Designing a minibinder for a bacterial nucleotidyltransferase

This site on a bacterial nucleotidyltransferase poses a problem of mixed chemistry. Its helices display tyrosines among polar, acidic and basic side chains, so a binder must cover aromatic surface while accommodating groups that are costly to pull away from water.

The target sequence, possibly a single domain, is: MHEKKEHLNLTALGNAISTFKDALNEYRKDELNTYVRDSVIQRFEYCYDLSKKMLIRHLKTMGESDLDTQSLADIIRLGAKKGVLLHSWDVWSIYKDNRNATSHGYNETVAIKIVSQLDGFSKELDYFLEKLHRYHDH

The starting binder, 91 residues long, is: LKEAFKDLSKAVRAFEDNKGDEEAREEAQKEANKFSKAAEKSSTETAKLVKLHLDFFKIMLENYDDDDDDEFFDLLKKVLDSIAPILEADQ

Computed backbone of the complex, before any changes:
Amino acid sequence: MHEKKEHLNLTALGNAISTFKDALNEYRKDELNTYVRDSVIQRFEYCYDLSKKMLIRHLKTMGESDLDTQSLADIIRLGAKKGVLLHSWDVWSIYKDNRNATSHGYNETVAIKIVSQLDGFSKELDYFLEKLHRYHDH
Amino acid sequence: LKEAFKDLSKAVRAFEDNKGDEEAREEAQKEANKFSKAAEKSSTETAKLVKLHLDFFKIMLENYDDDDDDEFFDLLKKVLDSIAPILEADQ
């Protein structure tokens, strides 16, 4: 019986996804509330950063080496090939570009564009968490 | 309320300066709870908006991992920066 050497904290990922979806749902009820919108975008940032970290940890538990020398695009393509990501780099590059756009101050137009992609990102997160549970729950 | 927010901000900076220090993380959690209680005494709208951001902030603190780095703390501070204008809007 193999115990995991690195902690894949699926509870942490689940909590992040849940709070992101709650804020997105609240924003959809009142899209004039820019405080809620800003919180949704910050929760997107967190879920994206956490998903990238969890993907790398998962791939390492599957025996993949040299991930530190691979591009994010190649890591994402590998995750899709291994069946833990719903989409591959064509879609994830959009999330990466949106994550980069939030690293600096952003205006209303950029905020609206980012939020327009978040229903799809929510589905991506649900798929990812479900697949990780199937691999790592004992 | 602003004084409690200053205390929370200071605790977050101390935690950032001492990454992986469980006592520093617990102190930030303690200050977040104190700030949350102080915010409940504000107007209904201020309390709701503070709770919106602070609920997320508390989840980030709970989820903290020893290998979380500058990106985690940058975002944690962005959440605090979202609270500051709410406090400046007089109710």

The binder's helix 3 runs past target Y35, S39, R43 and Y46, and its helix 4 meets target Q42 and E45. The acidic loop between them faces target K53 and R57. All structures and binding effects here are computed, and none has been checked by experiment. Each mutant is made from and compared with the best design so far, and all changes are in the binder.

1. What does L52I/F56Y/D65N/F72E do? Binder L52 touches target V36 and S39, F56 meets target T19, Q42, R43 and Y46, D65 pairs with target K53 and R57, and F72 grazes target Y46. Prediction: the mutant is expected to be a far weaker binder. E72 pairs with target K53, but I52 and N65 lose contacts, and Y56 trades target Q42 for a hydrogen bond to the R43 backbone. Added polarity near target Y46 may be costly.

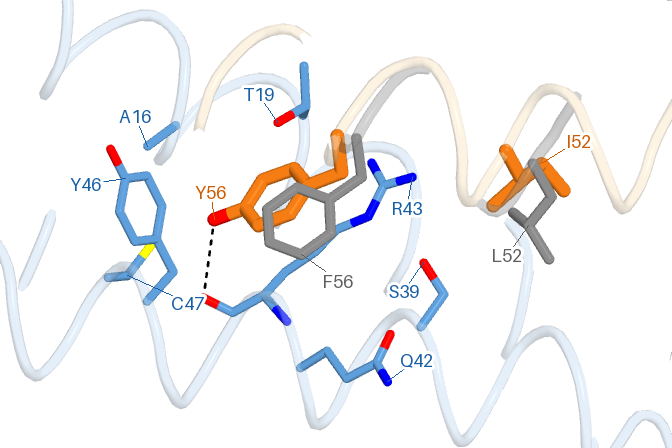
F56Y and L52I near target S39, R43 and Y46, with old side chains gray, new ones orange and target residues blue. Here and below, any dashes link polar atoms that lie close in one sampled model; the discussion ignores those that don't recur across predictions.

2. What about L49A/L52I/M60Q/L75I? Binder L49, L52 and M60 touch target Y35, V36 and Y46 respectively, while L75 spans target Q42, E45 and Y46. Prediction: binding is expected to stay about the same. A49 still reaches target Y35. The other three lose some packing, perhaps offset by a new hydrogen bond from binder N63 to target N15.

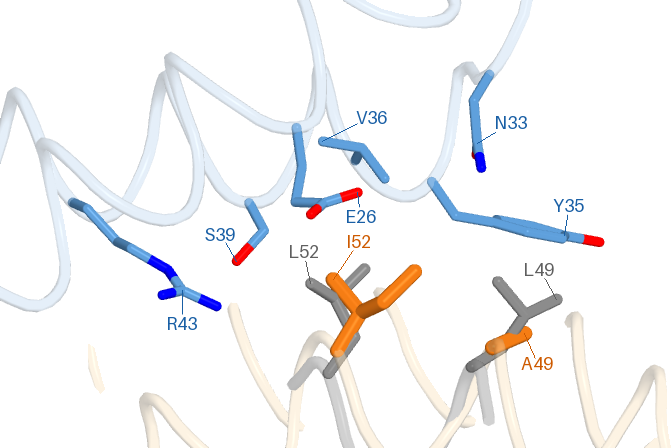
L52I and L49A beside target Y35, V36 and S39.

3. How does I59V/F72M/L75K/S82D fare? Binder I59 touches target N15 and T19, F72 and L75 border target Y46, and S82 hydrogen-bonds to target Q42. Prediction: the calculation disfavors it. V59 and D82 keep those contacts, and M72 rests against target Y46. K75 pairs with target D49 but approaches target R99, and binder K78 loses its salt bridge, suggesting the new charges fit poorly.

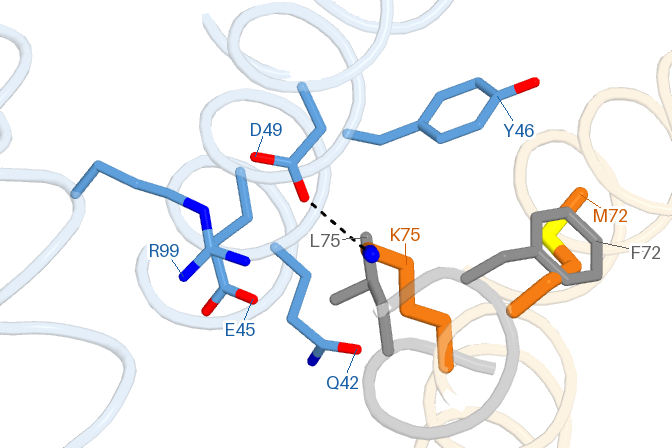
L75K and F72M near target Y46, D49 and R99.

4. What follows from F56M/N63H? Binder F56 lies between target T19 and Y46, and N63 hydrogen-bonds to target Y46 and the A12 backbone. Prediction: computed binding is essentially unchanged. M56 loses only target T19, while H63 touches target T11 and A12 and hydrogen-bonds to N15. A ring at binder position 56 appears dispensable.

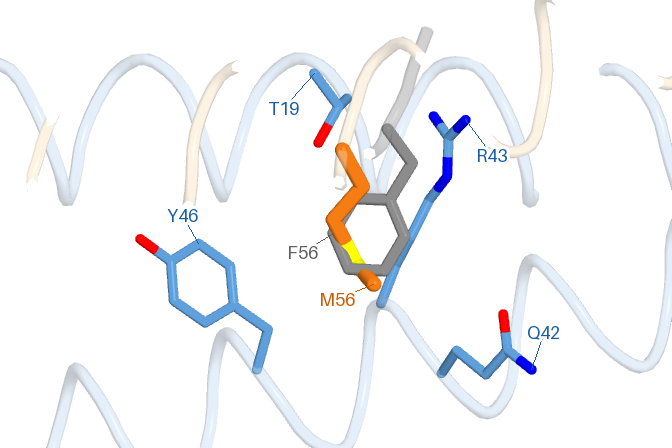
F56M among target T19, Q42, R43 and Y46.

5. Does D68Q/K78N matter? Binder D68 forms a salt bridge with target K53, and K78 bonds to target E45 and the T102 backbone. Prediction: the calculation has no clear preference. All these links disappear, possibly at little cost because water competes well for exposed charges.

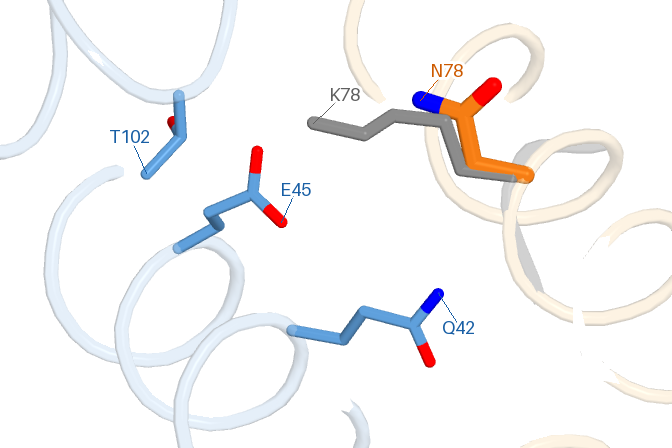
K78N beside target Q42, E45 and T102.

6. What happens with F56E/D65E? Binder F56 contacts target T19, Q42, R43 and Y46, and D65 pairs with target K53 and R57. Prediction: the mutant is expected to bind about as well. E65 keeps both bridges, and E56 still lies against target R43 and Y46. Gains elsewhere, including binder K48 pairing with target E26, may compensate for the lost ring.

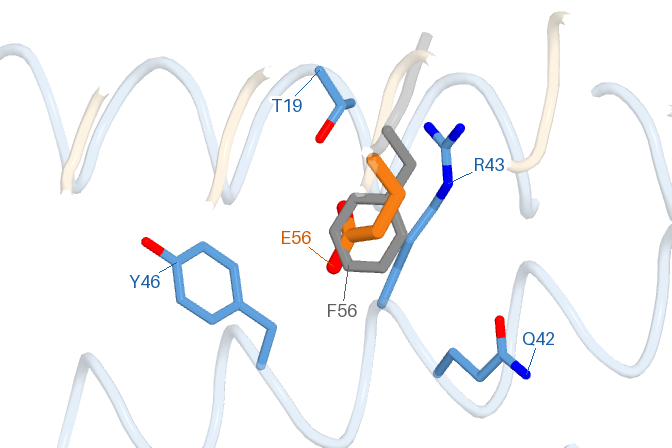
F56E with target T19, Q42, R43 and Y46.

7. How about L52I/D67S/L75Y/I86L? Binder L52, L75 and I86 touch target V36, Y46 and Y35 respectively, and D67 bridges target K53 and R57. Prediction: modeled binding is much the same. I52 loses packing and the loop loses salt bridges, while L86 stays on target Y35. A hydrogen bond from Y75 to target D49 may help balance the losses.

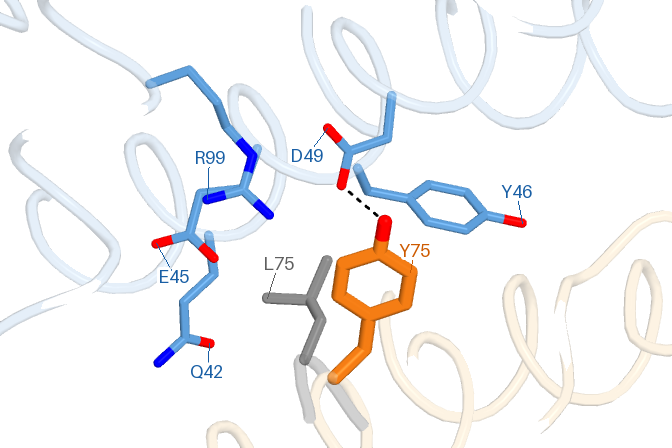
L75Y near target E45, Y46 and D49.

8. What comes of F56L/L75F/K78H/S82E? All four original residues contact target Q42, and K78 also pairs with target E45. Prediction: this mutant is predicted to bind far more weakly. L56 and F75 retain most of the packing, but H78 loses the lysine's bonds. E82 gives up the serine's hydrogen bond and brings negative charge near target D38, a plausible source of repulsion.

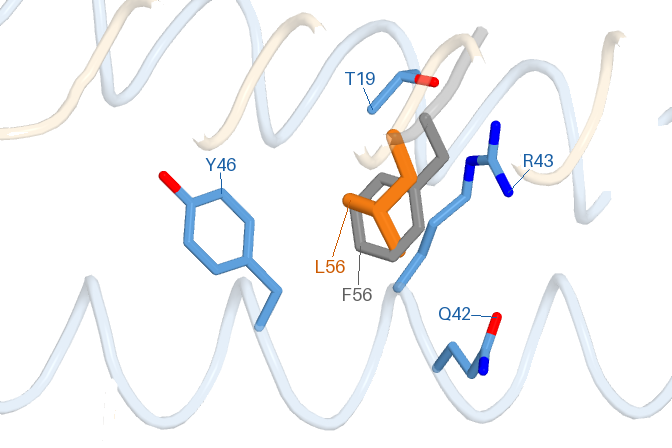
F56L among target T19, Q42, R43 and Y46.

9. Does L52V/N63S/D67K/L75I shift binding? The original residues' partners include target S39, A12, K53 and Q42 respectively. Prediction: little difference is expected. V52, S63 and I75 keep some contacts, and K67 has no lasting partner. Binder D66 and D69 now pair with target K53, suggesting that the loop's acids can substitute for one another.

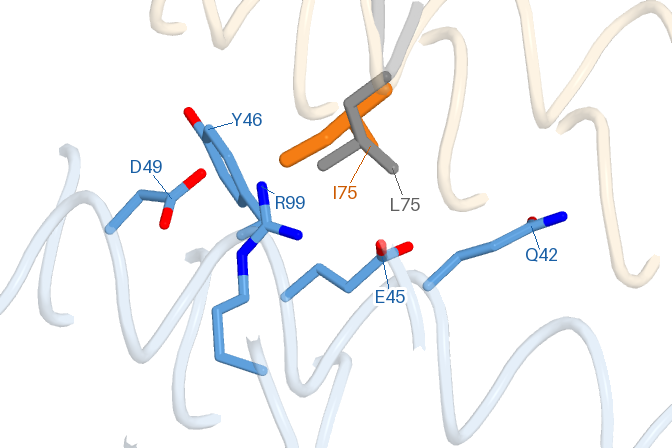
L75I beside target Q42, E45 and Y46.

10. What does L52M/I59L do? Binder L52 rests on target V36 and S39, and I59 on target N15 and T19. Prediction: the mutant is predicted to bind more tightly, replacing the starting binder as the best design so far. L59 keeps the same partners, while M52 adds packing against target A23 and R43. Methionine's flexible reach may explain the gain, though neither change is tested alone.

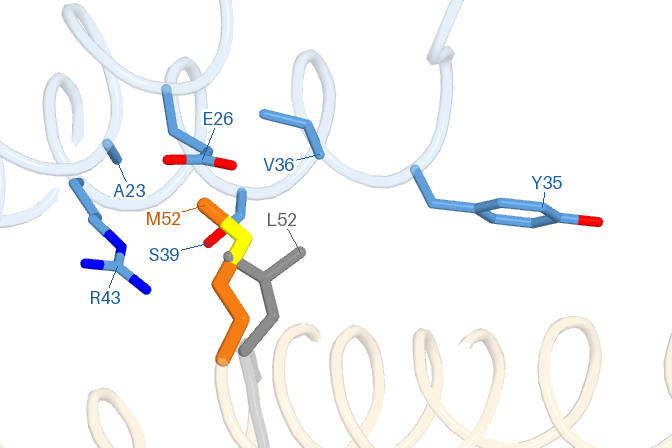
L52M among target A23, V36, S39 and R43.

11. How does M52D/H53D/D66Q/I86Y compare? Binder M52 reaches target A23 and V36, H53 and I86 touch target Y35, and D66 has no regular partner. Prediction: it is strongly disfavored by the calculation. D53 pairs with target R43 and Y86 stays on target Y35, but D52 loses all the methionine's packing. A short, charged side chain probably suits that partly nonpolar patch poorly.

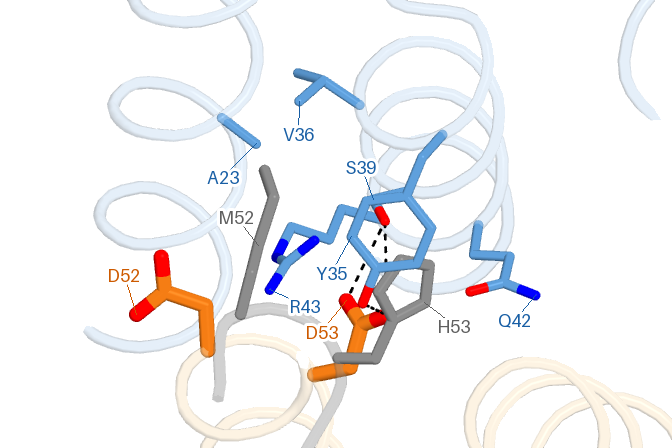
H53D and M52D near target Y35, V36, S39 and R43.

12. What about L49Y/M60F/V79E/I86F? Binder L49 and I86 touch target Y35, M60 meets target Y46, and V79 meets target Q42. Prediction: a much weaker binder is expected. Those contacts persist and Y49 hydrogen-bonds to target N33, though binder M52 and H53 lose some contacts. These shifts do not clearly explain so large a drop.

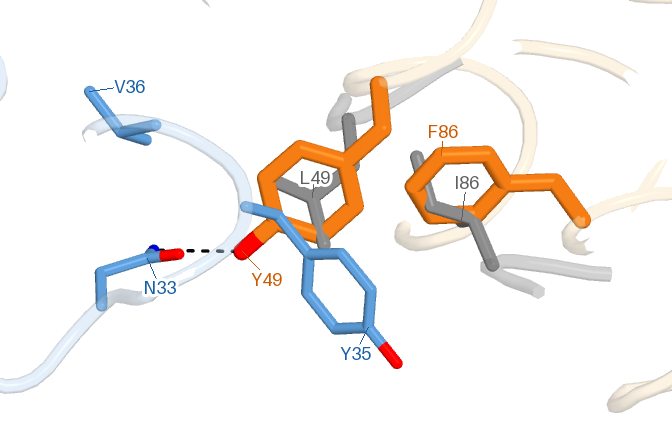
L49Y and I86F around target N33, Y35 and V36.

13. What is the effect of F56G/D65S/K78L/V79I? Binder F56 and V79 share target Q42, while D65 pairs with target K53 and R57, and K78 with target E45. Prediction: the mutant is predicted to bind more weakly. I79 keeps its contact, but the other three barely reach the target. Glycine probably leaves a gap over target Y46 and may destabilize the binder's helix.

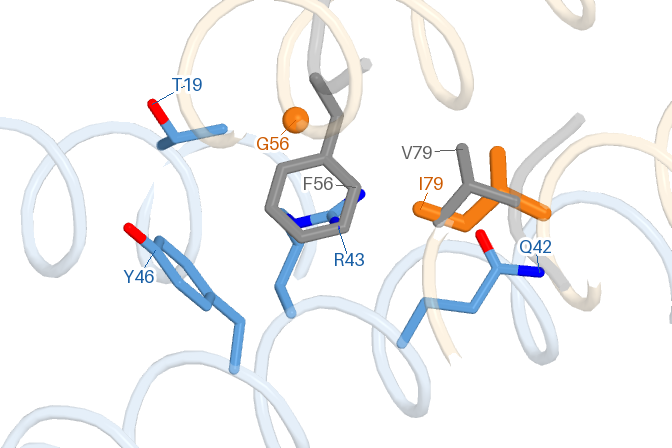
F56G and V79I near target Q42, R43 and Y46.

14. Where does H53F/F56L/N63H/V79T lead? Binder H53 touches target Y35 and S39, F56 and V79 meet target Q42, and N63 bonds to target A12 and Y46. Prediction: the calculation favors it, making it the best design so far. F53 spreads across target Y35, D38, S39 and Q42, L56 retains most packing, H63 hydrogen-bonds to target N15, and T79 makes little contact. Since similar changes at 56 and 63 are neutral in mutant 4, F53's broad coverage is the likeliest contributor.

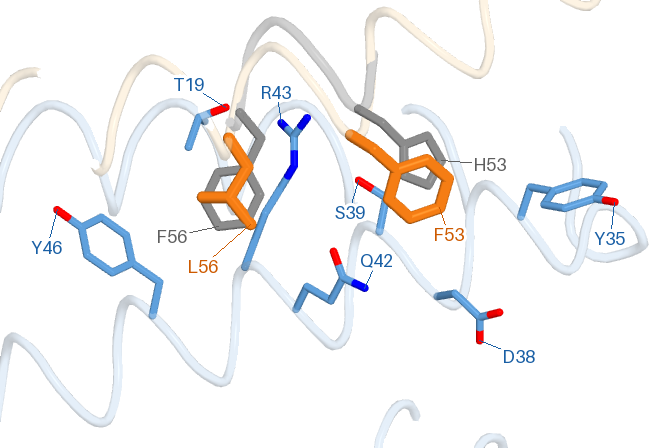
H53F and F56L with target Y35, D38, S39, Q42 and Y46.

15. How does D67I/D68Y/K78Y/I86M fare? Both aspartates pair with target K53, K78 pairs with target E45, and I86 touches target Y35. Prediction: binding is expected to be far weaker. I67 meets target Y46, L50 and K53, Y78 hydrogen-bonds to target Y106, and M86 keeps its partner. Losing salt bridges from binder positions 65, 67, 68 and 78 together may exceed what the interface can absorb.

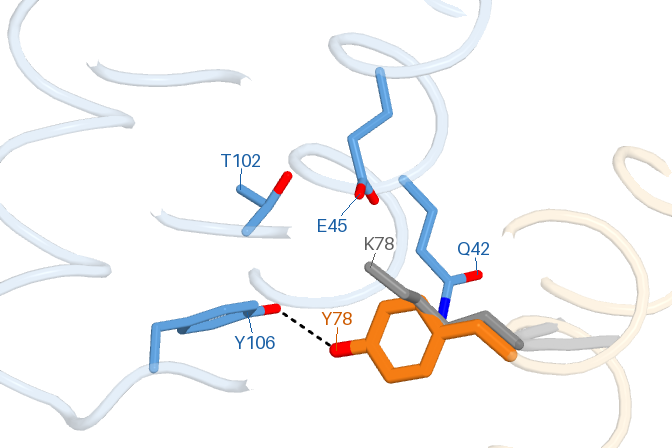
K78Y near target Q42, E45, T102 and Y106.

16. What happens with F53H/S82D? Binder F53 covers target Y35, D38, S39 and Q42, and S82 hydrogen-bonds to that same Q42. Prediction: the mutant is expected to be a weaker binder. H53 exchanges some packing for hydrogen bonds, and D82 keeps its bond but sits near target D38. Reduced coverage, charge repulsion or both could be responsible.

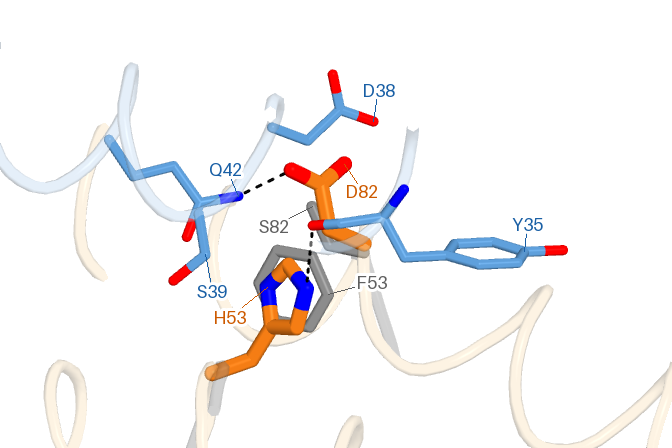
F53H and S82D beside target Y35, D38, S39 and Q42.

17. Does E45N/D65E/D67N/E71M alter binding? Binder E45 grazes target N33, D65 and D67 pair with target K53 and R57, and E71 lies near target D49. Prediction: the calculation finds them about equal, so the changes are not kept. N45 makes no lasting contact, E65 holds its bridges and N67 loses its own. M71 removes a likely repulsion, perhaps balancing that loss.

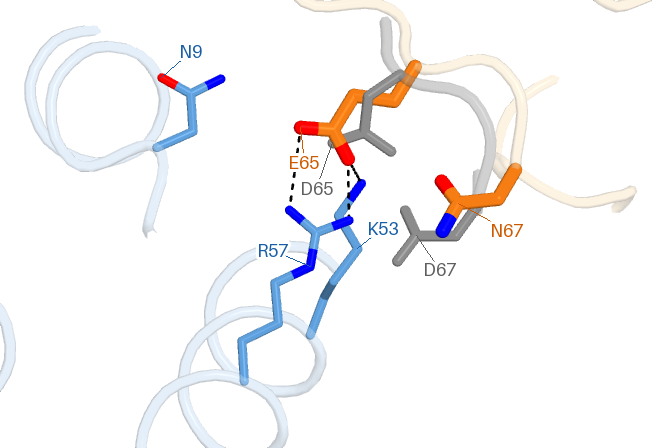
D65E and D67N near target K53 and R57.

The best design overall carries L52M/H53F/F56L/I59L/N63H/V79T, from mutants 10 and 14: LKEAFKDLSKAVRAFEDNKGDEEAREEAQKEANKFSKAAEKSSTETAKLVKMFLDLFKLMLEHYDDDDDDEFFDLLKKTLDSIAPILEADQ

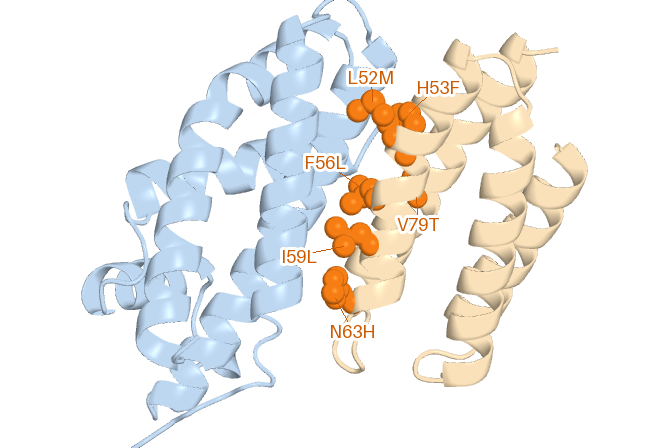
The final complex, with the target pale blue, the binder pale orange and side chains that differ from the start as orange spheres.

The predictions favor a largely hydrophobic face on binder helix 3: methionine at 52 against target V36 and S39, phenylalanine at 53 stretching from target Y35 to Q42, and leucines at 56 and 59 around target Y46. Binder position 56 accepts several side chains, although glycine and tyrosine appear only in disfavored mutants. Aliphatic residues at binder 49 and 86 suit target Y35, and an uncharged residue at 75 suits target Y46.

Around this core, the predictions favor serine at binder 82 bonding to target Q42, an acidic loop facing target K53 and R57, and lysine at 78 beside target E45. Some of these salt bridges can go, but removing many together looks risky. The calculations also disfavor mutants with acids at binder 52 or 82, lysine at 75, or aromatic rings at 86. Because every mutant combines changes, each of these preferences remains an inference.